The starting design is a 69-residue minibinder that lays two helices against a largely helical surface of its target, a glyoxalase from Flavobacteriia. All structures and binding outcomes described here are computed rather than measured.

Target sequence: MNKKERPILSDLVNEGTSELEKFQNEIIRPVIKMQHDLLIASFKQYLQKRKIDFSVLSDQKKRSRISSIFKTDNNYKNMTLGFIVGHFSTDEFTFYTANVSEVNKRILQIITQRIKDSITELL

Starting binder: MLNVSDEEDSELFIWFFGEAANRFPEFDPDDVVKFAVDIFEEIVRKGILSKEAVKEGLEQLKKELEAAQ

Predicted starting complex, target first:
């Protein structure tokens, strides 16, 4: 009996990486979208409290400032992470606690880009 | 006196703001953020960050939001 073996891509073998991408697309992105209004409210208050007038900055400087805030302000990062992680189910939180560093990185990257894409709502 | 590492402070930070975002969806986001930040900053300023302080802060947040309606 001669049976040709079809190639099976190694995506199944790398299930751990696929699970993290799945978590990002099925949990992180939908929760960030759901929390959009709160995230905008939070960033507007941040700018107001620090007296940062976005309207006088060039588009490039606005985007650079957004990236800088999410890179360097640990308190604001933790508040922002809270808005997202607080909506995780028990099972989702279990995955989160097993992957904290990588999940936090993905949450903050996605939110940073979302704020950059929503600059007109900040003005 | 609170003697908590940066990691433990971060967990309490995340927990407070996660609960603030999750418990009060019916209130104006601007008010939720404003009051939650003010309350949490007071907790940190007093040096009493703990699970108990977070619970008390969330009850205070509820009171402030209800009073603002």
């Amino acid at each position: 009996m001669n049976k040709k073996e079809r190639p099976i891509l190694s995506d199944l073998v790398n299930e751990g990486t696929s699970e993290l991408e799945k978590f990002q697309n099925e949990i992180i992105r939908p929760v960030i979208k759901m929390q959009h209004d709160l995230l905008i409210a939070s960033f507007k208050q941040y700018l107001q409290k620090r007296k940062i007038d976005f309207s006088v900055l060039s588009d490039q400087k606005k985007r650079s400032r957004i990236s800088s805030i999410f890179k360097t302000d640990n308190n604001y990062k933790n508040m922002t992470l809270g808005f997202i992680v607080g909506h995780f189910s028990t099972d989702e939180f279990t995955f989160y606690t097993a992957n904290v560093s990588e999940v936090n990185k993905r949450i903050l990257q996605i939110i940073t880009q979302r704020i950059k894409d929503s600059i007109t709502e900040l003005l | 006196m609170l003697n908590v590492s940066d990691e433990e402070d971060s967990e309490l930070f995340i927990w407070f703001f996660g609960e603030a975002a999750n418990r009060f969806p019916e209130f104006d986001p601007d008010d939720v953020v404003k009051f939650a930040v003010d309350i949490f900053e007071e907790i940190v300023r007093k040096g009493i960050l703990s699970k108990e302080a977070v619970k008390e802060g969330l009850e205070q947040l509820k009171k402030e939001l209800e009073a603002a309606q």

On the binder's first helix, Phe13, Ile14, Phe17 and Ala21 cover a target patch that includes Asn78, Met79, Gly82 and Phe83, while Asn22 meets target His87. On the second helix, Pro29, Val32 and Val33 gather around target Leu38, and Val37 reaches target Met79. Binder Asp38 and Glu41 both form salt bridges with target Lys49. Each candidate makes one or more substitutions in the running best binder, which is initially this design.

## Candidate 1: position 17

Phe17→Lys makes predicted binding far weaker. The phenylalanine rests against target Met79 and Phe83, whereas the lysine variant has no reliable placement. A likely reason is the cost of burying a charge between two nonpolar side chains.

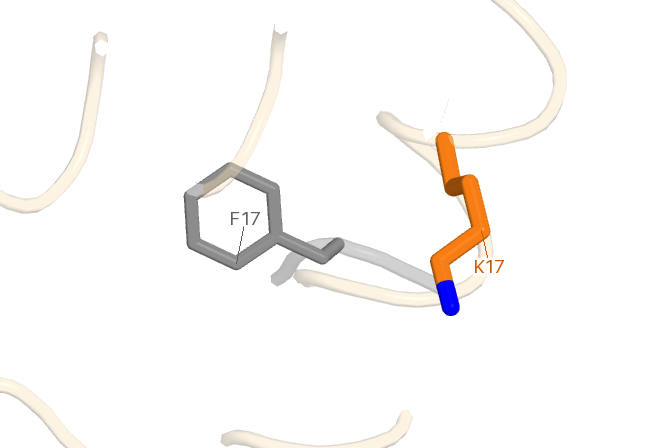
Phe17→Lys, with the old binder overlaid on the new pose and no target residue near enough to draw; close-ups show old side chains in gray, new ones in orange and target residues in blue. In every panel, a dashed line is a polar contact in that particular model; a bond that most other predictions lack is treated as absent in the text.

## Candidate 2: positions 13, 17 and 38

Together, Phe13→Leu, Phe17→Leu and Asp38→Leu have a large negative predicted effect. Two first-helix rings beside target Met79 become smaller aliphatic groups, and the second helix loses a charge that pairs with target Lys49. The resulting pose is uncertain, and the three changes cannot be weighed separately.

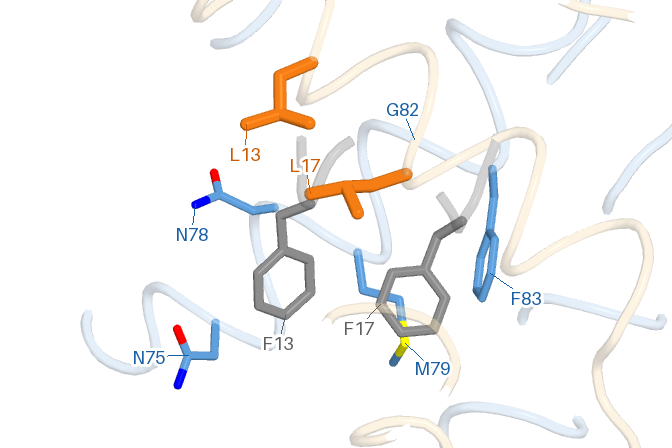
Phe17→Leu and Phe13→Leu beside target Asn75, Asn78, Met79, Gly82 and Phe83.

## Candidate 3: position 21

With Ala21→Tyr, predicted binding is much weaker. The alanine's methyl group sits against target Phe83, and the variant finds no dependable pose. A phenol ring may simply be too large for this spot on the first helix.

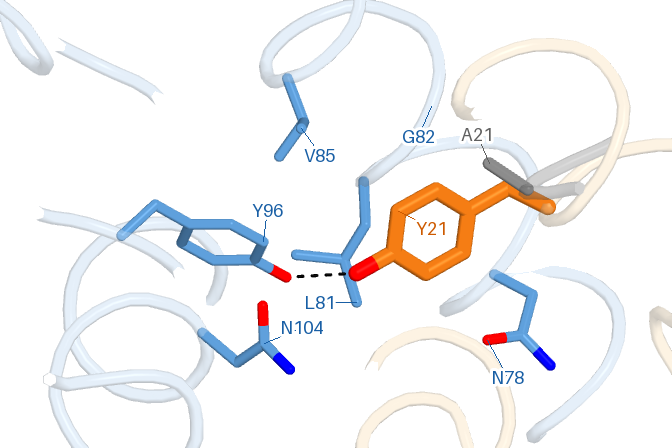
Ala21→Tyr, with the old binder overlaid on the new pose, near target Asn78, Leu81, Val85 and Tyr96.

## Candidate 4: position 33

Val33→Asp sharply weakens predicted binding. From the second helix, the valine contacts target Leu38, Ala41, Ser42 and Gln45. A carboxylate would probably shed water here with little compensation, which could explain why the binder is no longer placed with confidence.

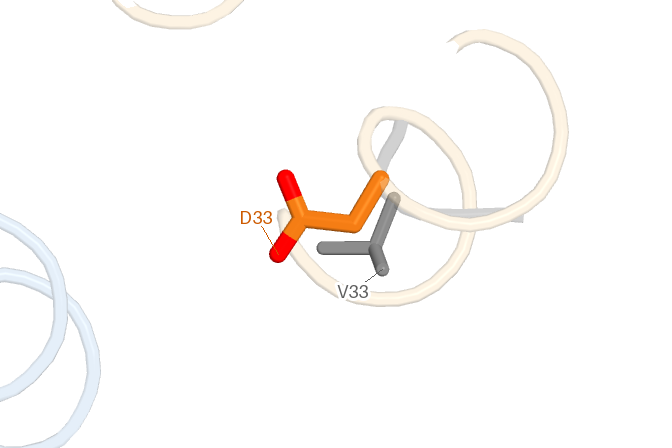
Val33→Asp, overlaid in the new pose, with no target residue near enough to draw.

## Candidate 5: positions 21 and 41

The predicted effect of Ala21→Gly with Glu41→Arg is strongly negative. Glycine removes the methyl group facing target Phe83, and arginine reverses a charge paired with target Lys49. Either lost packing or repulsion could matter, but no trustworthy pose is available to distinguish them.

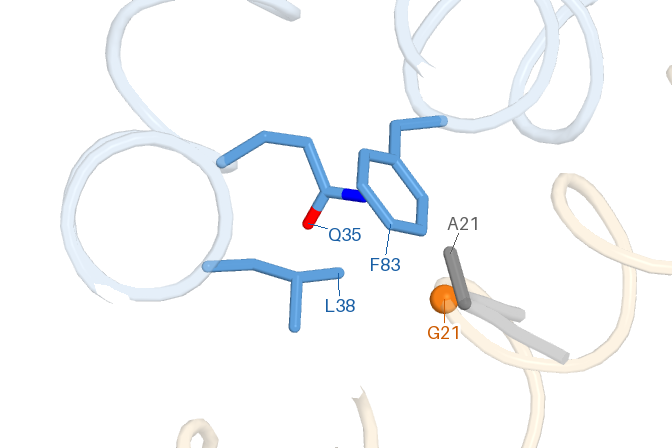
Ala21→Gly with target Gln35, Leu38 and Phe83.

## Candidate 6: position 17

Phe17→Ser leaves predicted binding about the same, and the starting design remains the running best. Serine keeps the contacts with target Met79 and Phe83 and adds target Gly82. The ring therefore seems dispensable, suggesting that lysine's difficulty lies in its charge or length.

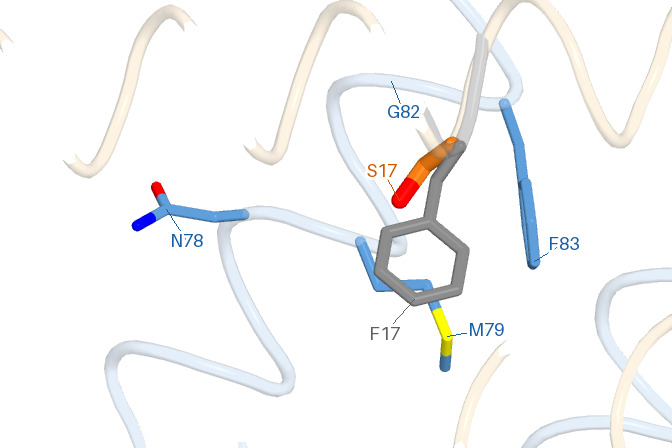
Phe17→Ser with target Asn78, Met79, Gly82 and Phe83.

## Candidate 7: positions 14 and 37

Ile14→Met and Val37→Phe have a roughly neutral predicted effect and are not kept. Methionine retains isoleucine's contacts with target Asn78, Leu81, Gly82 and Val85 and extends to Tyr96. Phenylalanine adds target Gln45, Lys49 and Tyr76 to the existing Met79 contact. Touching more of the target does not by itself improve the prediction.

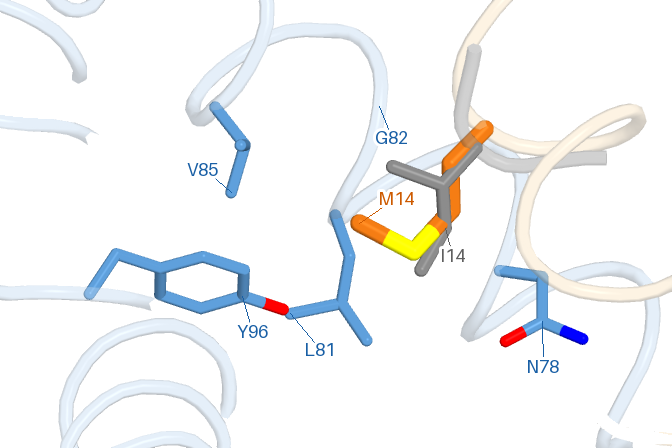
Ile14→Met among target Asn78, Leu81, Gly82, Val85 and Tyr96.

## Candidate 8: position 10

Predicted binding is far weaker after Ser10→Asn. This first-helix serine only grazes target Asn78, yet the variant lacks a reliable pose. Room for the larger amide may be limited, although so light a contact does not explain so large a loss.

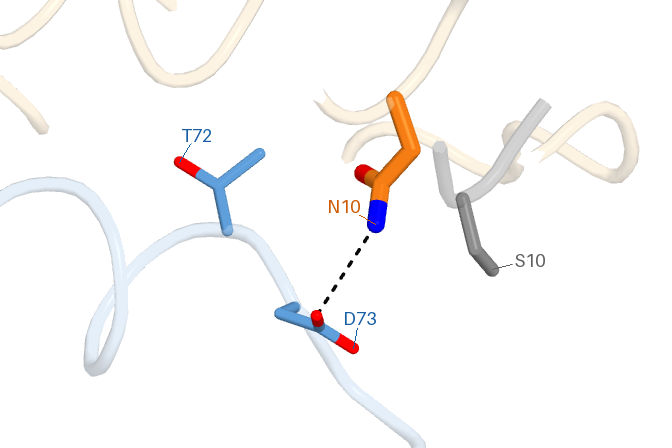
Ser10→Asn, overlaid in the new pose, near target Thr72 and Asp73.

## Candidate 9: position 30

Asp30→Leu has a large negative predicted effect. The aspartate, on the second helix, just brushes target Ala41, and with leucine the binder's placement becomes doubtful. The position may prefer a polar or acidic group, though that contact offers little explanation.

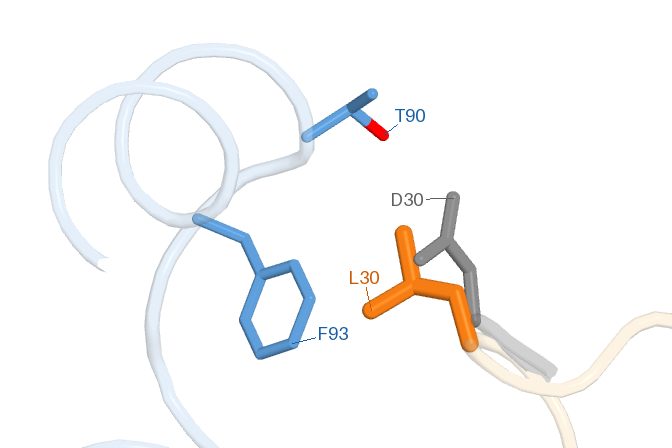
Asp30→Leu, overlaid in the new pose, near target Thr90 and Phe93.

## Candidate 10: positions 34 and 37

Lys34→Gln with Val37→Ile gives weaker predicted binding. Binder position 34 stays in marginal contact with target Gln45, while isoleucine reaches that residue as well as target Met79. Elsewhere, binder Asn22 gains a hydrogen bond to target Gln35, but binder Val32 and Val33 lose their packing against target Leu38 and Gln45, respectively. Those losses may outweigh the gains.

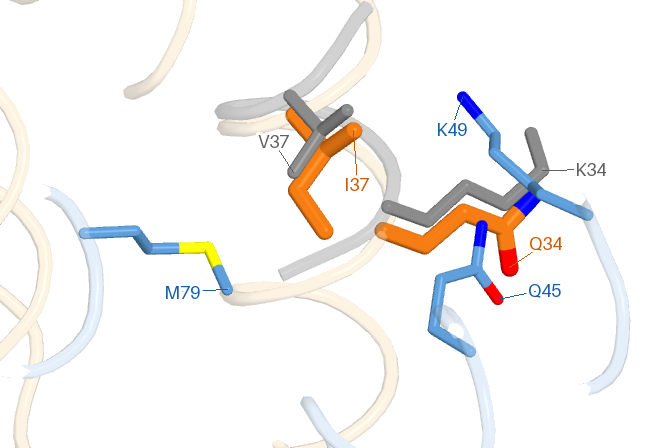
Val37→Ile and Lys34→Gln with target Gln45, Lys49 and Met79.

## Candidate 11: positions 17 and 30

Phe17→Ile with Asp30→Glu gives stronger predicted binding, and both enter the running best. Isoleucine keeps target Met79 and Phe83 and adds Gly82. Glutamate, one methylene longer than aspartate, lies against target Ala41 and forms a salt bridge with target Lys44. Meanwhile, binder Phe13 loses target Asn75, and binder Val33 loses target Leu38 and Gln45. The new ion pair is a plausible source of the gain, but neither substitution is tested alone.

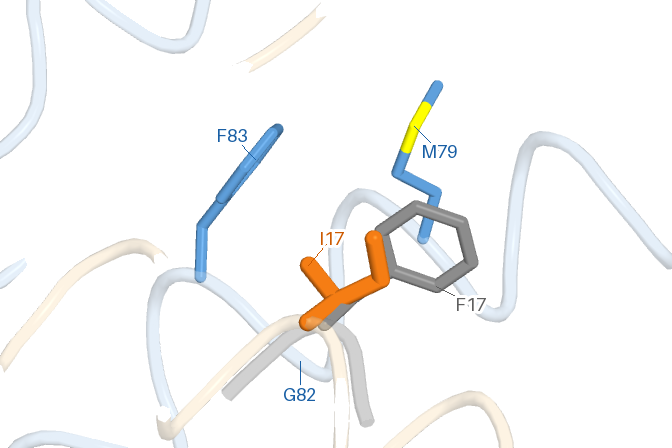
Phe17→Ile against target Met79, Gly82 and Phe83.

## Candidate 12: positions 3 and 21

Combining Asn3→Thr and Ala21→Lys greatly weakens predicted binding. The asparagine lies in a loop and skims target Asn75, while the alanine meets target Phe83. No convincing pose remains. A long, charged side chain beside that ring is suspect, though the loop change may contribute.

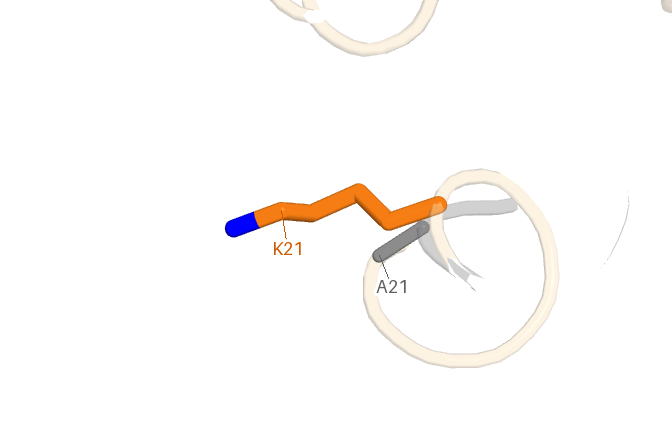
Ala21→Lys, overlaid in the new pose, with no target residue within drawing range.

## Candidate 13: positions 13 and 38

For Phe13→Met with Asp38→Glu, the predicted effect is strongly negative. In the running best, the ring lies against target Asn78 and Met79, and the aspartate now only brushes target Lys49. Both substitutions preserve the general chemistry, yet the pose becomes unreliable. The contacts do not show why.

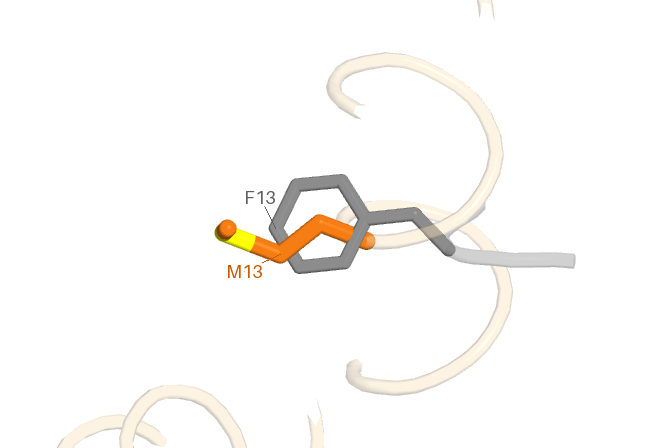
Phe13→Met, overlaid in the new pose, with no target residue close enough to show.

## Candidate 14: position 9

Asp9→Tyr makes predicted binding much weaker. The aspartate, on the first helix, has no consistent target partner, and the tyrosine variant cannot be placed reliably. A charge gives way to a bulky ring, but no specific contact accounts for the result.

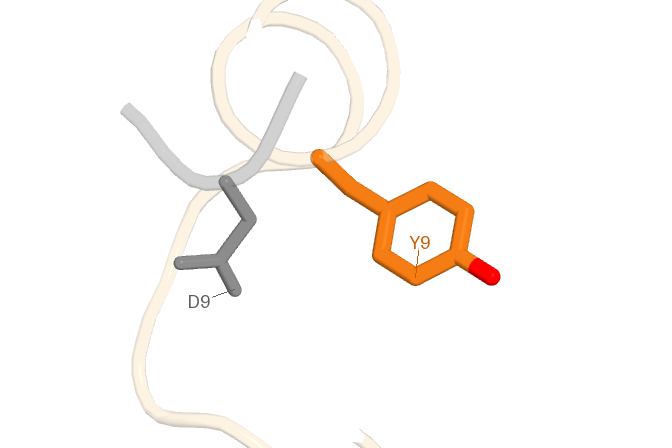
Asp9→Tyr, overlaid in the new pose, with no target residue near enough to draw.

## Candidate 15: positions 13 and 32

Predicted binding falls steeply with Phe13→Ile and Val32→Ser. A branched side chain replaces the ring beside target Asn78 and Met79, and a small polar one replaces the valine against target Leu38. The pose is uncertain. Lost nonpolar packing is a reasonable guess, but it cannot be assigned to either helix.

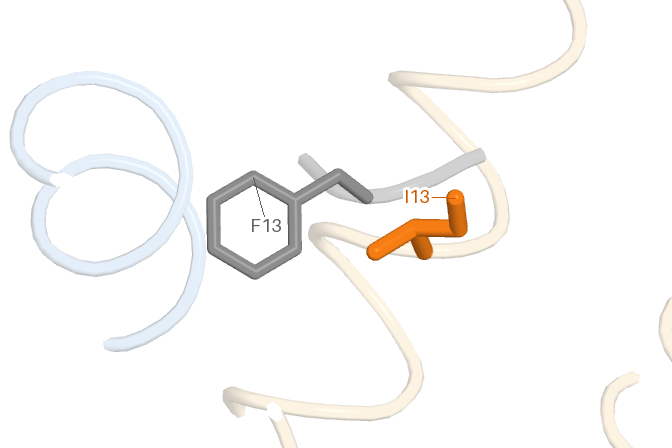
Phe13→Ile, overlaid in the new pose, with no target residue within drawing range.

## Candidate 16: positions 9, 17 and 36

Together, Asp9→Tyr, Ile17→Phe and Ala36→Gly have a positive predicted effect, and this candidate becomes the running best. Unlike the aspartate, tyrosine both rests against target Asn75 and hydrogen-bonds to it. The restored phenylalanine contacts target Met79 and Phe83 but gives up Gly82, and binder position 36 has no steady partner before or after.

Binder Phe13, Ile14 and Val33 gain packing against target Asn75, Leu81 and Ala41, respectively. At the binder's amino terminus, Met1 leaves target Arg50, and Leu2 and Val4 lose backbone hydrogen bonds to target Asn75. Because Asp9→Tyr alone is strongly unfavorable in the predictions, any benefit from it appears to depend on one or both accompanying substitutions.

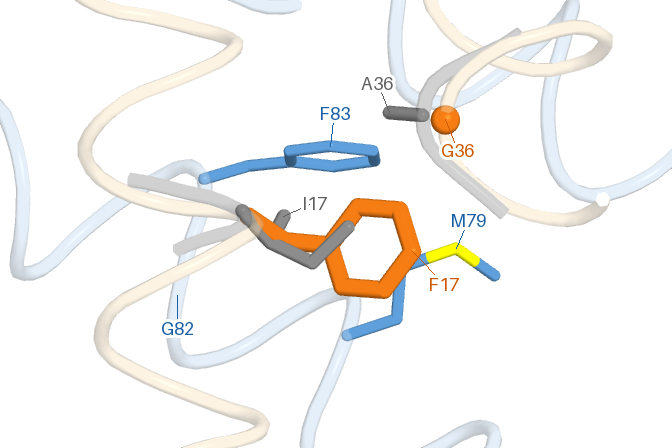
Ile17→Phe and Ala36→Gly with target Met79, Gly82 and Phe83.

## Candidate 17: positions 13 and 18

With Phe13→Asn and Gly18→His, predicted binding is far weaker. Of the ring's target partners, Asn75, Asn78 and Met79, asparagine keeps only Asn78. Histidine presses against target Gly82 and Gly86, which the glycine merely skims, and binder Ile14 loses target Gly82. Facing glycines let helices approach closely, so the histidine may wedge them apart, although its effect is not isolated.

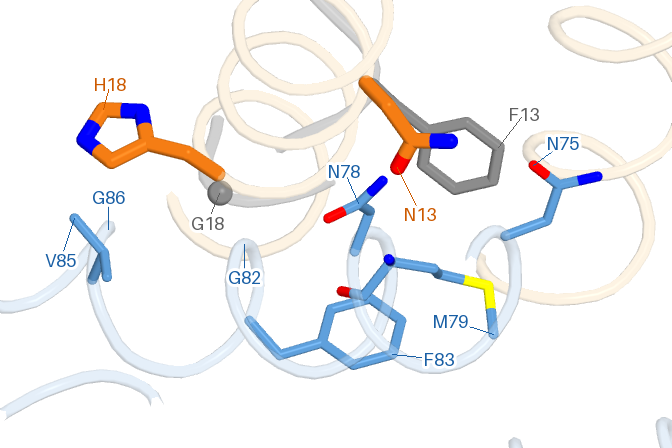
Phe13→Asn and Gly18→His with target Asn75, Asn78, Met79, Gly82 and Gly86.

## Candidate 18: positions 21, 32 and 33

Ala21→Leu, Val32→Glu and Val33→Ile produce a large negative predicted effect. They add bulk beside target Phe83, put a charge beside target Leu38, and enlarge the side chain fitted against target Ala41, Ser42 and Gln45. Any of these could explain the absence of a dependable pose.

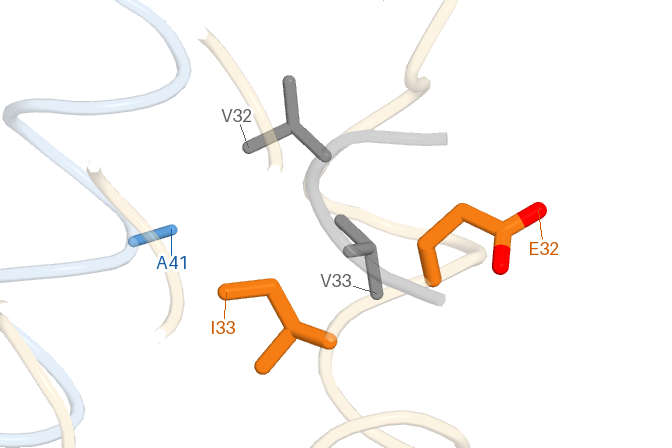
Val33→Ile and Val32→Glu, overlaid in the new pose, near target Ala41.

## Candidate 19: position 13

Phe13→Ser makes predicted binding stronger and is carried forward. Where the ring packs against target Asn75, Asn78 and Met79, serine only grazes the latter two, so direct contacts do not explain the gain. Every earlier replacement of binder Phe13 comes with other substitutions, and those results therefore do not establish a need for the ring.

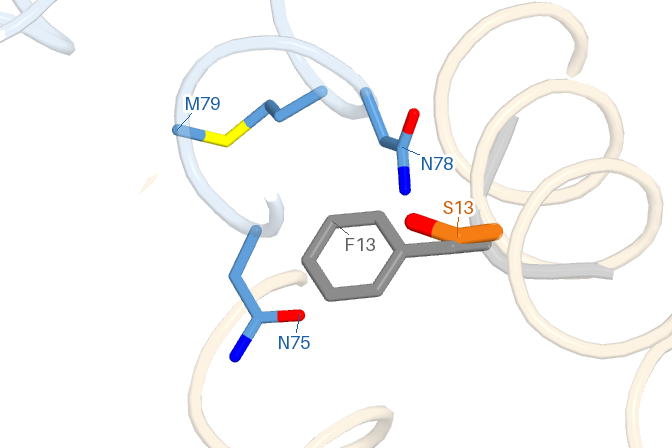
Phe13→Ser beside target Asn75, Asn78 and Met79.

## The overall best design

Candidate 19 ranks highest, with predicted binding far stronger than that of the starting design. It carries Asp9→Tyr, Phe13→Ser, Asp30→Glu and Ala36→Gly, and its modelled interface is a confident one.

Final binder: MLNVSDEEYSELSIWFFGEAANRFPEFDPEDVVKFGVDIFEEIVRKGILSKEAVKEGLEQLKKELEAAQ

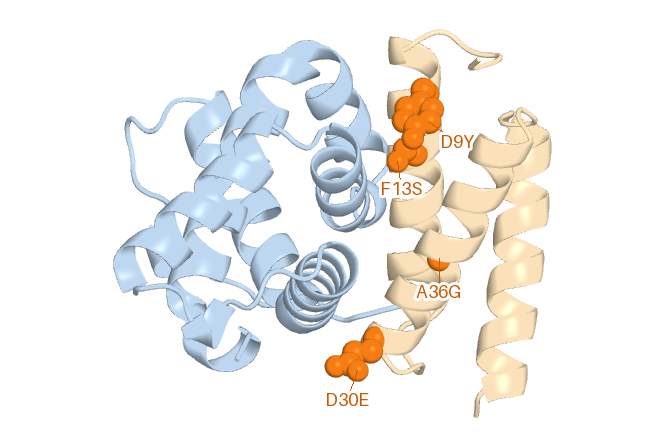
The whole final complex, with the target in pale blue, the binder in pale orange and side chains that differ from the start as orange spheres.

## What this target wants from a binder

The predictions favor a closely fitted, mostly nonpolar center. On the binder's first helix, Ile14 covers target Asn78, Leu81 and Gly82, Phe17 meets target Met79 and Phe83, and the small Ala21 adjoins that same Phe83. Position 17 appears to accept several uncharged side chains. On the second helix, compact Pro29 and Val32 meet target Leu38, Val33 fits against target Ala41, Ser42 and Gln45, and Val37 touches target Met79.

Around this center, the favored design places matched polar groups. Binder Glu30 and Glu41 pair with target Lys44 and Lys49, and binder Tyr9, Ser10 and Asn22 hydrogen-bond to target Asn75, Asn78 and the Gly86 backbone, respectively. The tyrosine is favored only in the company of binder Phe17 and Gly36, and in that setting serine is preferred to phenylalanine at position 13.

The single substitutions predicted to be most harmful, apart from that tyrosine on its own, are lysine at binder position 17, aspartate at 33, tyrosine at 21, asparagine at 10 and leucine at 30. With less certainty, because they are tested only in combinations, the predictions also disfavor bulk at 18, polar groups at 32 and a positive charge at 41.